Designing a minibinder against a Stage 0 sporulation protein A homolog

The starting design was a 74-residue minibinder that laid two helices against a bacterial Stage 0 sporulation protein A homolog. All structures and binding changes described here were computed by a model, not measured.

Target sequence: MNIIRIAICDDEVNIRNYLSTLIRRQAVPCDIQEYASADALFSEEMNFDLLFLDIELGGSPDADRMDGLSLARRIRDRNLSPQPLIIFVTGHEKYVYDAFDVNAFQYLVKPVDERKFAEVFGRAAAQISAGVGQNLQKLVVQFGGTSRIIARDSIYYIESHGHKAVLHLKEETVEYYAKLGELERELAGQFFRIHKGYMVNLAWVEEYNRSEVIMINGDKLLISKYKYADFVKAHLRFLQQSL

Starting binder sequence: NERRIRRIQRAIPRTFIKVAEQFRKIAAHNERVRAAGRVTAEDQATDKRLLEELRRLAFRYARLVKELAEVRAQ

Co-folded model of the target and the binder:
């Protein structure tokens, strides 16, 4: 069990102190780093598992946008593996949709209720602890009102089909609404996008040349000329990590 | 089996060093081409040669990793 690395980004020292107190009461081994601004957070290496983030960073009277949302989008755009869990802490309920867009784990309205905090933190800590190996090995597929959990190493490759992603498994295909660009960020490290229409599981690459990647099931997929060297690098890094 | 495993374990880092050197050669070539501002037929031929050598080294590395896993399994 590793120590949970926690970042708190809020420009109000009293809020950071209160959140730190609440975190320490949870009896979970953790390391807390505090940041007063998005710039301070970005100036350092992003090596945290959980981020408490104020949407309303940067208290300029003329500011029209929330710096915290911009920070979250930039974090999601970085090629981090794993991506951190983000819990927004804000004075306004109107940002719920924006939090959803950046795949936030949870949204807390100031003043933060201690019971609600304990519930949310407990779920986050459990996911981080269990997910060190499991969340990186699972993909959740959403079908309207239902979902299916698919082991990542059961997927040979993913194909784009209109607004849907087609998952190619050993004995079936699974199709759902998703964009390869979003999946590319989520599945980074194990999957590599070789073409605008294809993303391959590096674990199941059998063979390749400059024009195609051959998967262990015999399927041959077109690789973009400009992706070839990066693909080889990604495949070698994946193999090295498997040693 | 132990001799074979040790042979493979030594070969893996040696091969990775050659792969890293090949990536450096590709990067240097790309920088020279960018600095020149145009891509010639000779530049394209060099690019193909460098990428084929990268493929050869990468396959050797991948085969070593696979062989090690197989020997450890039985």
């Amino acid at each position: 069990m590793n120590i949970i690395r926690i970042a708190i980004c809020d420009d109000e020292v009293n809020i950071r102190n209160y959140l730190s107190t609440l975190i320490r009461r949870q009896a979970v081994p953790c390391d807390i780093q505090e940041y007063a601004s998005a710039d301070a957070l970005f100036s350092e290496e992003m090596n945290f598992d959980l981020l408490f983030l104020d949407i309303e960073l940067g208290g300029s009277p003329d500011a029209d946008r929330m710096d915290g949302l911009s920070l979250a989008r930039r974090i999601r755009d970085r090629n981090l593996s794993p991506q951190p869990l983000i819990i927004f802490v804000t004075g306004h309920e109107k940002y719920v949709y924006d939090a959803f867009d950046v795949n936030a784990f949870q949204y807390l309205v100031k003043p933060v209720d201690e019971r609600k905090f304990a519930e949310v933190f407990g779920r986050a800590a459990a996911q981080i602890s269990a997910g060190v190996g499991q969340n990186l090995q699972k993909l959740v597929v959403q079908f309207g009102g239902t979902s299916r959990i698919i082991a990542r190493d059961s997927i040979y490759y993913i194909e784009s089909h209109g607004h849907k992603a087609v998952l190619h498994l050993k004995e079936e295909t699974v199709e759902y609404y998703a964009k390869l660009g979003e999946l590319e960020r989520e599945l980074a490290g194990q999957f590599f996008r070789i073409h605008k229409g294809y993303m391959v599981n590096l674990a199941w690459v059998e063979e390749y040349n400059r024009s195609e990647v051959i998967m262990i099931n015999g399927d041959k997929l077109l690789i973009s000329k400009y992706k070839y060297a990066d693909f080889v690098k990604a495949h070698l890094r994946f193999l090295q990590q498997s040693l | 089996n132990e001799r074979r495993i040790r042979r493979i374990q030594r070969a893996i880092p040696r091969t990775f060093i050659k792969v890293a050197e090949q990536f450096r050669k590709i990067a240097a070539h790309n920088e020279r081409v960018r600095a020149a501002g145009r891509v010639t037929a000779e530049d394209q031929a060099t690019d193909k040669r460098l990428l084929e050598e990268l493929r050869r080294l990468a396959f050797r590395y991948a085969r070593l990793v696979k062989e090690l896993a197989e020997v450890r399994a039985q």

On the binder's first helix, Ile12, Phe16 and Phe23 lay along a stretch of the target from Val232 to Leu243. On its second, Leu54, Ala58, Tyr61 and Val65 met the same stretch, while Lys48, Leu51, Arg55 and Phe59 faced the target's strand and loop from Glu207 to Arg210. Each candidate was made from, and compared with, the best design so far, called the template.

With V19F+R55L, computed binding went down. Binder Val19 had only grazed target Leu236, whereas Arg55 had hydrogen-bonded to the backbone of target Tyr208 and rested on Asn209. A leucine side chain cannot make that bond, but the candidate had no reliable pose, so neither swap could be singled out.

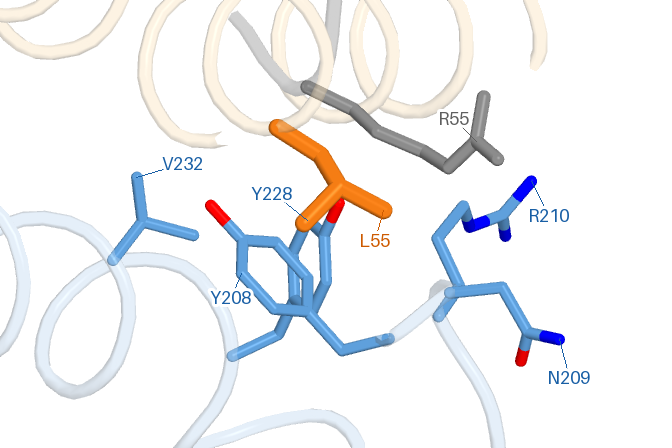
R55L overlaid on the template's pose near target Tyr208 and Asn209, with the old side chain gray, the new one orange and target residues blue. In every panel, a dashed line is a polar contact in that particular model; the text follows the consensus of the predictions, so the two can differ.

L51R+A62L also lowered computed binding. On the second helix, Leu51 had sat against target Arg210 and Tyr228, and Ala62 had brushed target Leu239. A new arginine beside Arg210 might be repelled, though the model could not place this candidate with confidence.

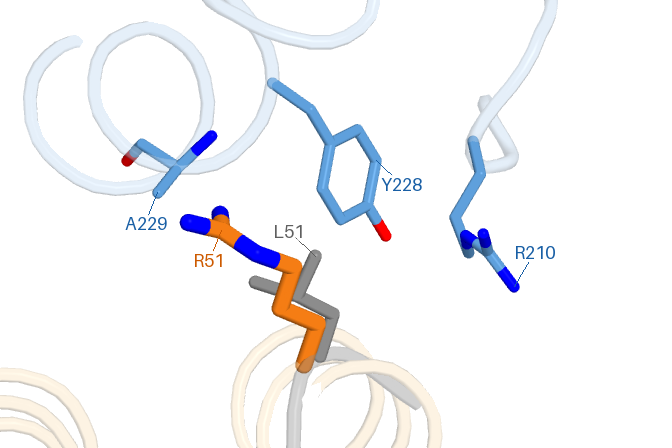
L51R overlaid on the template's pose beside target Arg210, Tyr228 and Ala229.

The F16M+F59M candidate was less likely to bind, by the model. Binder Phe16 had leaned on target Gln240, and Phe59 on target Glu207 and Tyr208. Both flat rings became flexible chains, and no dependable pose emerged to show which change mattered.

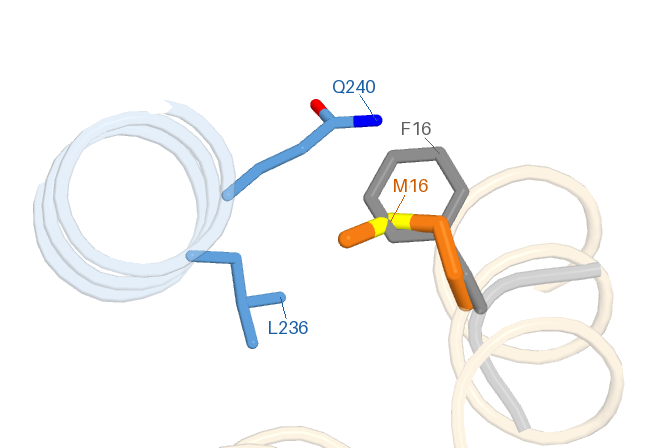
F16M overlaid on the template's pose near target Leu236 and Gln240.

Computed binding fell with F23W+L51V. The swaps enlarged the binder's ring on target Val232 and Lys233 and shortened its side chain on target Arg210 and Tyr228. Crowding at one site or lost reach at the other was plausible, but the pose was uncertain.

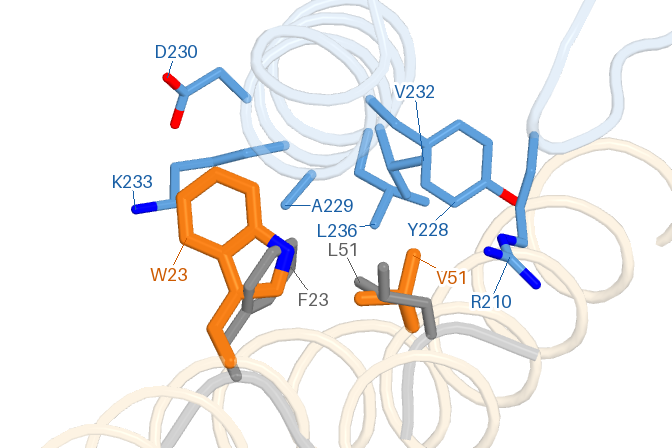
F23W+L51V overlaid on the template's pose near target Arg210, Tyr228, Val232 and Lys233.

With E31R+F59M, computed binding went up, and this candidate became the template. Binder Met59 kept the phenylalanine's contacts with target Glu207 and Tyr208, and position 31 had no steady partner before or after. Binder Arg55 traded its backbone hydrogen bond for packing against Tyr208. These contacts did not explain the gain, although the tolerance of Met59 hinted that F16M had caused the earlier F16M+F59M loss.

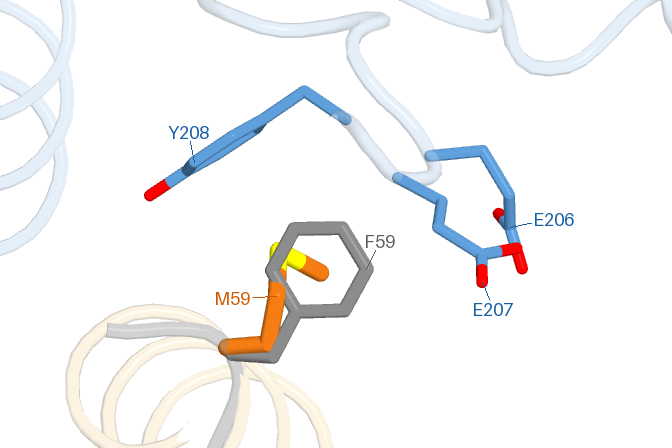
F59M near target Glu206, Glu207 and Tyr208, with the old binder overlaid on the new pose.

L51A+K66R left computed binding about the same, so the template stayed. Binder Ala51 still touched target Arg210 but no longer reached Tyr228. Arg66 hydrogen-bonded to the backbone of target Val205, whereas Lys66 had made no lasting contact. The loss and gain may have cancelled.

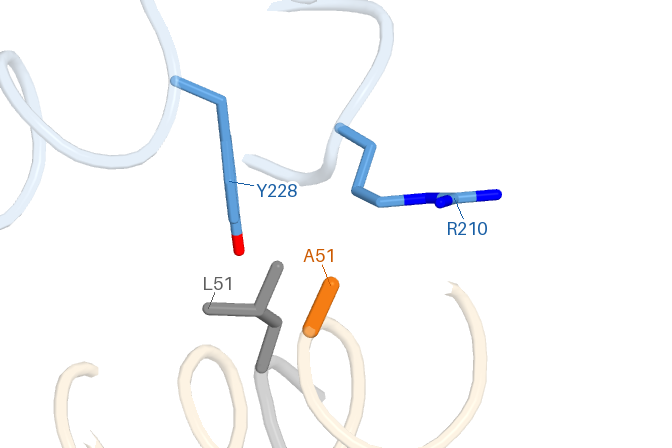
L51A beside target Arg210 and Tyr228.

L51F+M59S sent computed binding far down. A bulky ring replaced the binder's leucine against target Arg210 and Tyr228, and a small polar serine replaced its methionine on target Glu207 and Tyr208. Without a trustworthy pose, crowding and lost packing remained only possible causes.

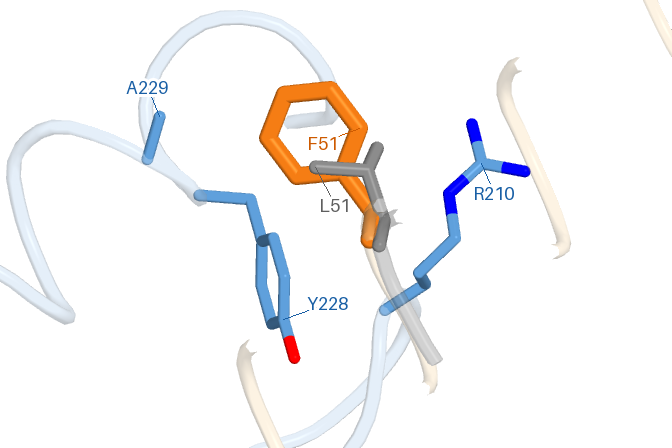
L51F overlaid on the template's pose beside target Arg210, Tyr228 and Ala229.

By the model, A27D+K48L was more likely to bind, and both swaps entered the template. Binder position 27 made no steady contact as either residue, and Leu48 lay against target Arg210 as the lysine had. Removing a positive charge near that arginine while keeping the packing may have helped, but neither swap was tried alone.

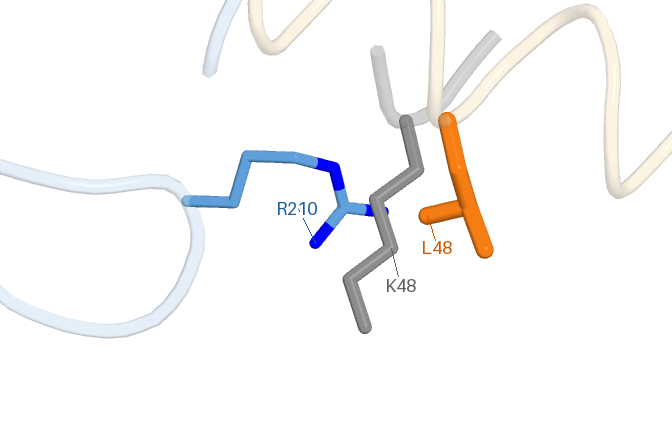
K48L beside target Arg210.

With L51A+L54G, computed binding rose sharply, giving a new template in a shifted pose. Binder Leu51 had touched target Arg210 and Tyr228, whereas Ala51 settled against Tyr228, Ala229 and Val232. Leu54 had pressed on target Val232, while Gly54 only skimmed it and Leu236.

On the first helix, Phe16 gained target Leu243, Ile17 gained target Val96, and Val19 gained target Leu236. Binder Ile12, Phe23 and Arg55 let go of Leu243, Val232 and Asn209, respectively. Smaller side chains probably let the binder reseat itself. L51A had brought no gain alongside K66R, so Gly54 or the pairing may have been decisive, though the template had also changed in between.

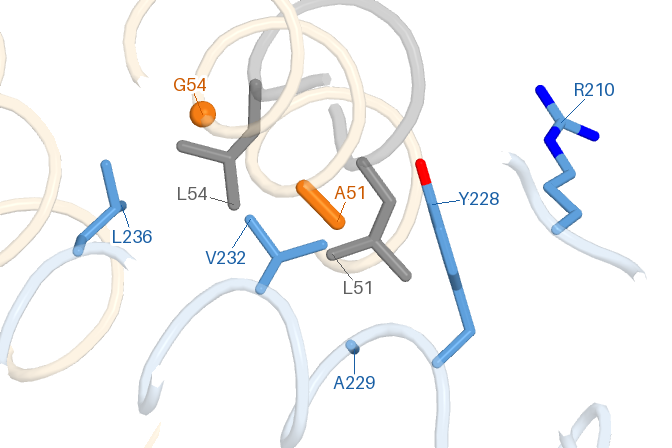
L51A+L54G among target Arg210, Tyr228, Ala229, Val232 and Leu236.

Q22I+F23S lowered computed binding. Binder Ile22 kept the glutamine's contact with target Leu236. Phe23 had covered target Lys233, Leu236 and Arg237, whereas Ser23 hydrogen-bonded to target Gln240. Binder Asp27 also stopped packing against Lys233, and Glu52 lost its salt bridge to target Arg210. The new bond apparently could not replace the ring's broad surface.

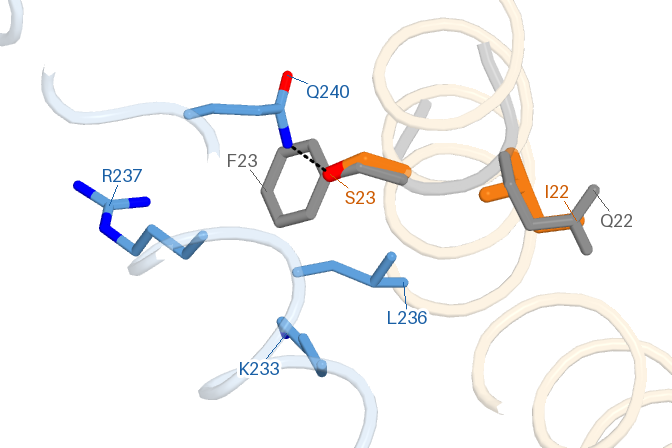
Q22I+F23S near target Lys233, Leu236, Arg237 and Gln240.

The model rated P13G+F23Q far less likely to bind. Binder Pro13 had nestled against target Tyr97 and Phe100, but Gly13 held no steady contact, and Gln23 merely brushed the patch Phe23 had covered. Binder Ile12, Ile17 and Gln22 lost target Phe100, Val96 and Leu236, respectively. A new salt bridge from binder Asp27 to target Arg237 seemed too little to offset this loosening of the first helix.

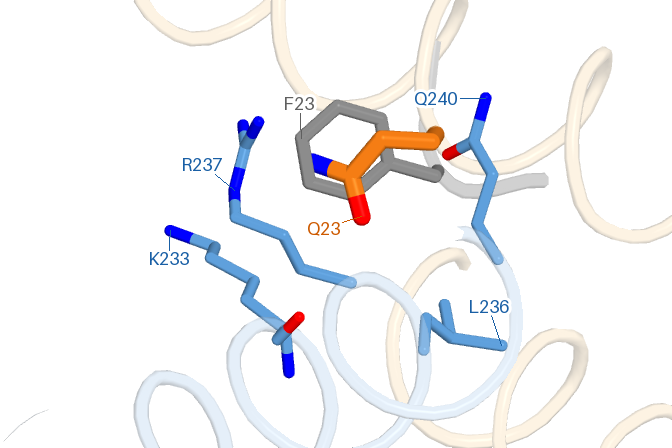
F23Q near target Lys233, Leu236, Arg237 and Gln240.

Computed binding dropped steeply with R24Y+L48D. Binder Arg24 had formed a salt bridge with target Glu93. Tyr24 instead hydrogen-bonded to target Gln106 and Arg123 and lay against Gln106, Lys116, Glu119 and Val120. Binder Asp48 kept the contact with target Arg210 and added a salt bridge, but Glu52 lost its bonds to Arg210 and Tyr228, and Ala51 left target Val232. Asp48 may have competed with Glu52, and the new contacts, including a bridge from binder Arg31 to target Glu119, seemed worth less than those displaced.

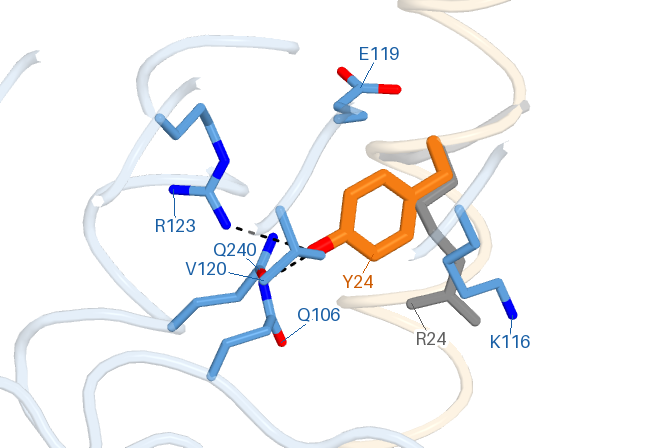
R24Y near target Gln106, Lys116, Glu119, Val120 and Arg123, with the old binder overlaid on the new pose.

F23Q+E52F was far less likely to bind, by the model. It removed both the binder's ring on target Lys233, Leu236 and Arg237 and the carboxylate that held target Arg210 and Tyr228. Either loss could have mattered, and no convincing pose was found.

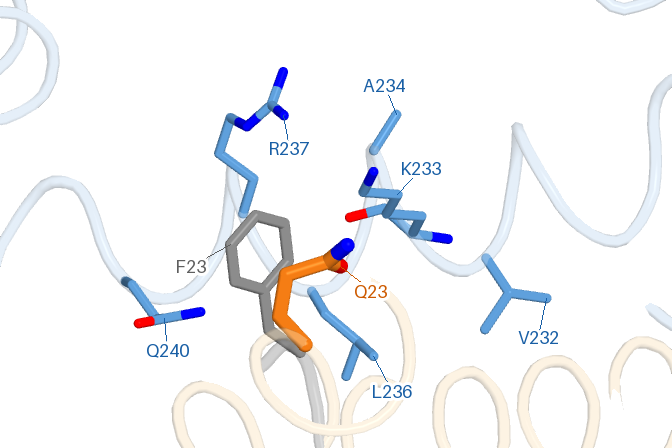
F23Q overlaid on the template's pose near target Lys233, Leu236 and Arg237.

For I26F+G54F, computed binding went far down. Binder Ile26 had rested on target Lys233, and Gly54 had scarcely met the target. In a different pose, Phe26 lay on target Tyr228 and Ala229, and Phe54 on target Val232. A ring at position 54 may have blocked the seating that glycine allowed, although Phe26 could have contributed.

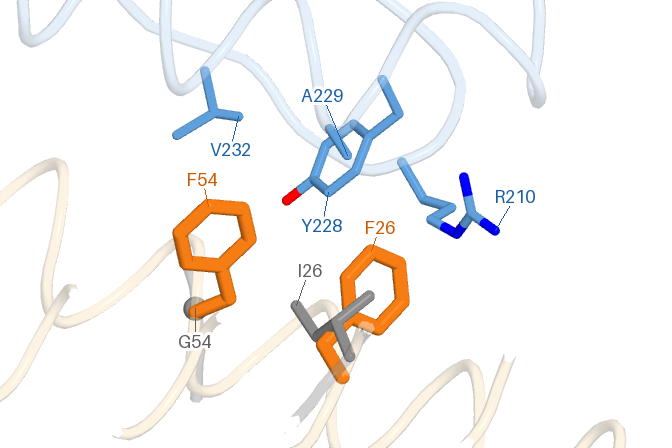
I26F+G54F near target Tyr228, Ala229 and Val232, with the old binder overlaid on the new pose.

E21Q+A58Y caused a large fall in computed binding. Binder Glu21 had sat near the like charge of target Glu93, so neutralizing it looked chemically harmless. Ala58 had lightly touched target Tyr208, His235, Leu236 and Leu239, a space perhaps too tight for tyrosine, but there was no reliable pose to confirm this.

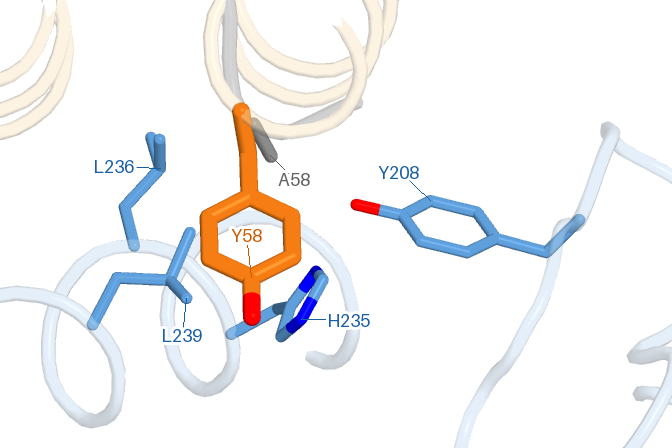
A58Y overlaid on the template's pose among target Tyr208, His235, Leu236 and Leu239.

The best design overall carried A27D+E31R+K48L+L51A+L54G+F59M. Its interface was confidently predicted, and its computed binding was far above that of the starting design.

Final binder sequence: NERRIRRIQRAIPRTFIKVAEQFRKIDAHNRRVRAAGRVTAEDQATDLRLAEEGRRLAMRYARLVKELAEVRAQ

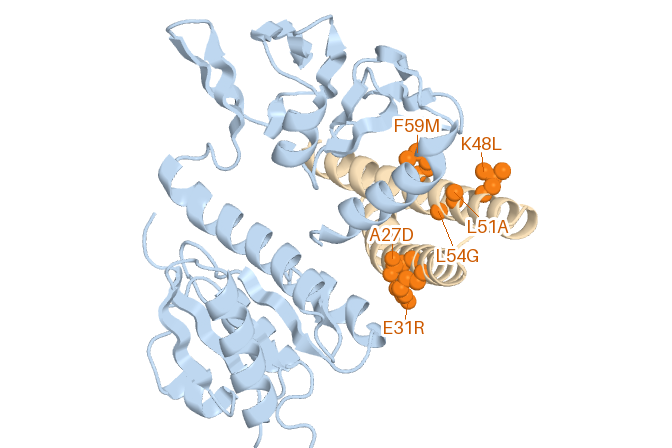
The final complex, with the target pale blue, the binder pale orange and side chains that differ from the start as orange spheres.

On the binder's first helix, the predictions favored broad nonpolar packing: Ile12, Pro13, Phe16 and Ile17 on the target patch of Val96, Tyr97 and Phe100, and phenylalanine at 23 across target Lys233, Leu236 and Arg237. On the second helix, they favored small residues at 51, 54 and 58, flanked by Leu48 on target Arg210 and Met59 on target Glu207 and Tyr208. Salt bridges joined binder Arg24, Asp27, Glu52 and Lys66 to target Glu93, Lys233, Arg210 and Glu206, respectively.

The predictions disfavored polar replacements for Phe23, bulky rings at 51, 54 or 58, and swaps that broke the salt bridges of Arg24 and Glu52, even when new contacts appeared. Because every candidate carried two swaps, these preferences at single positions remained inferences.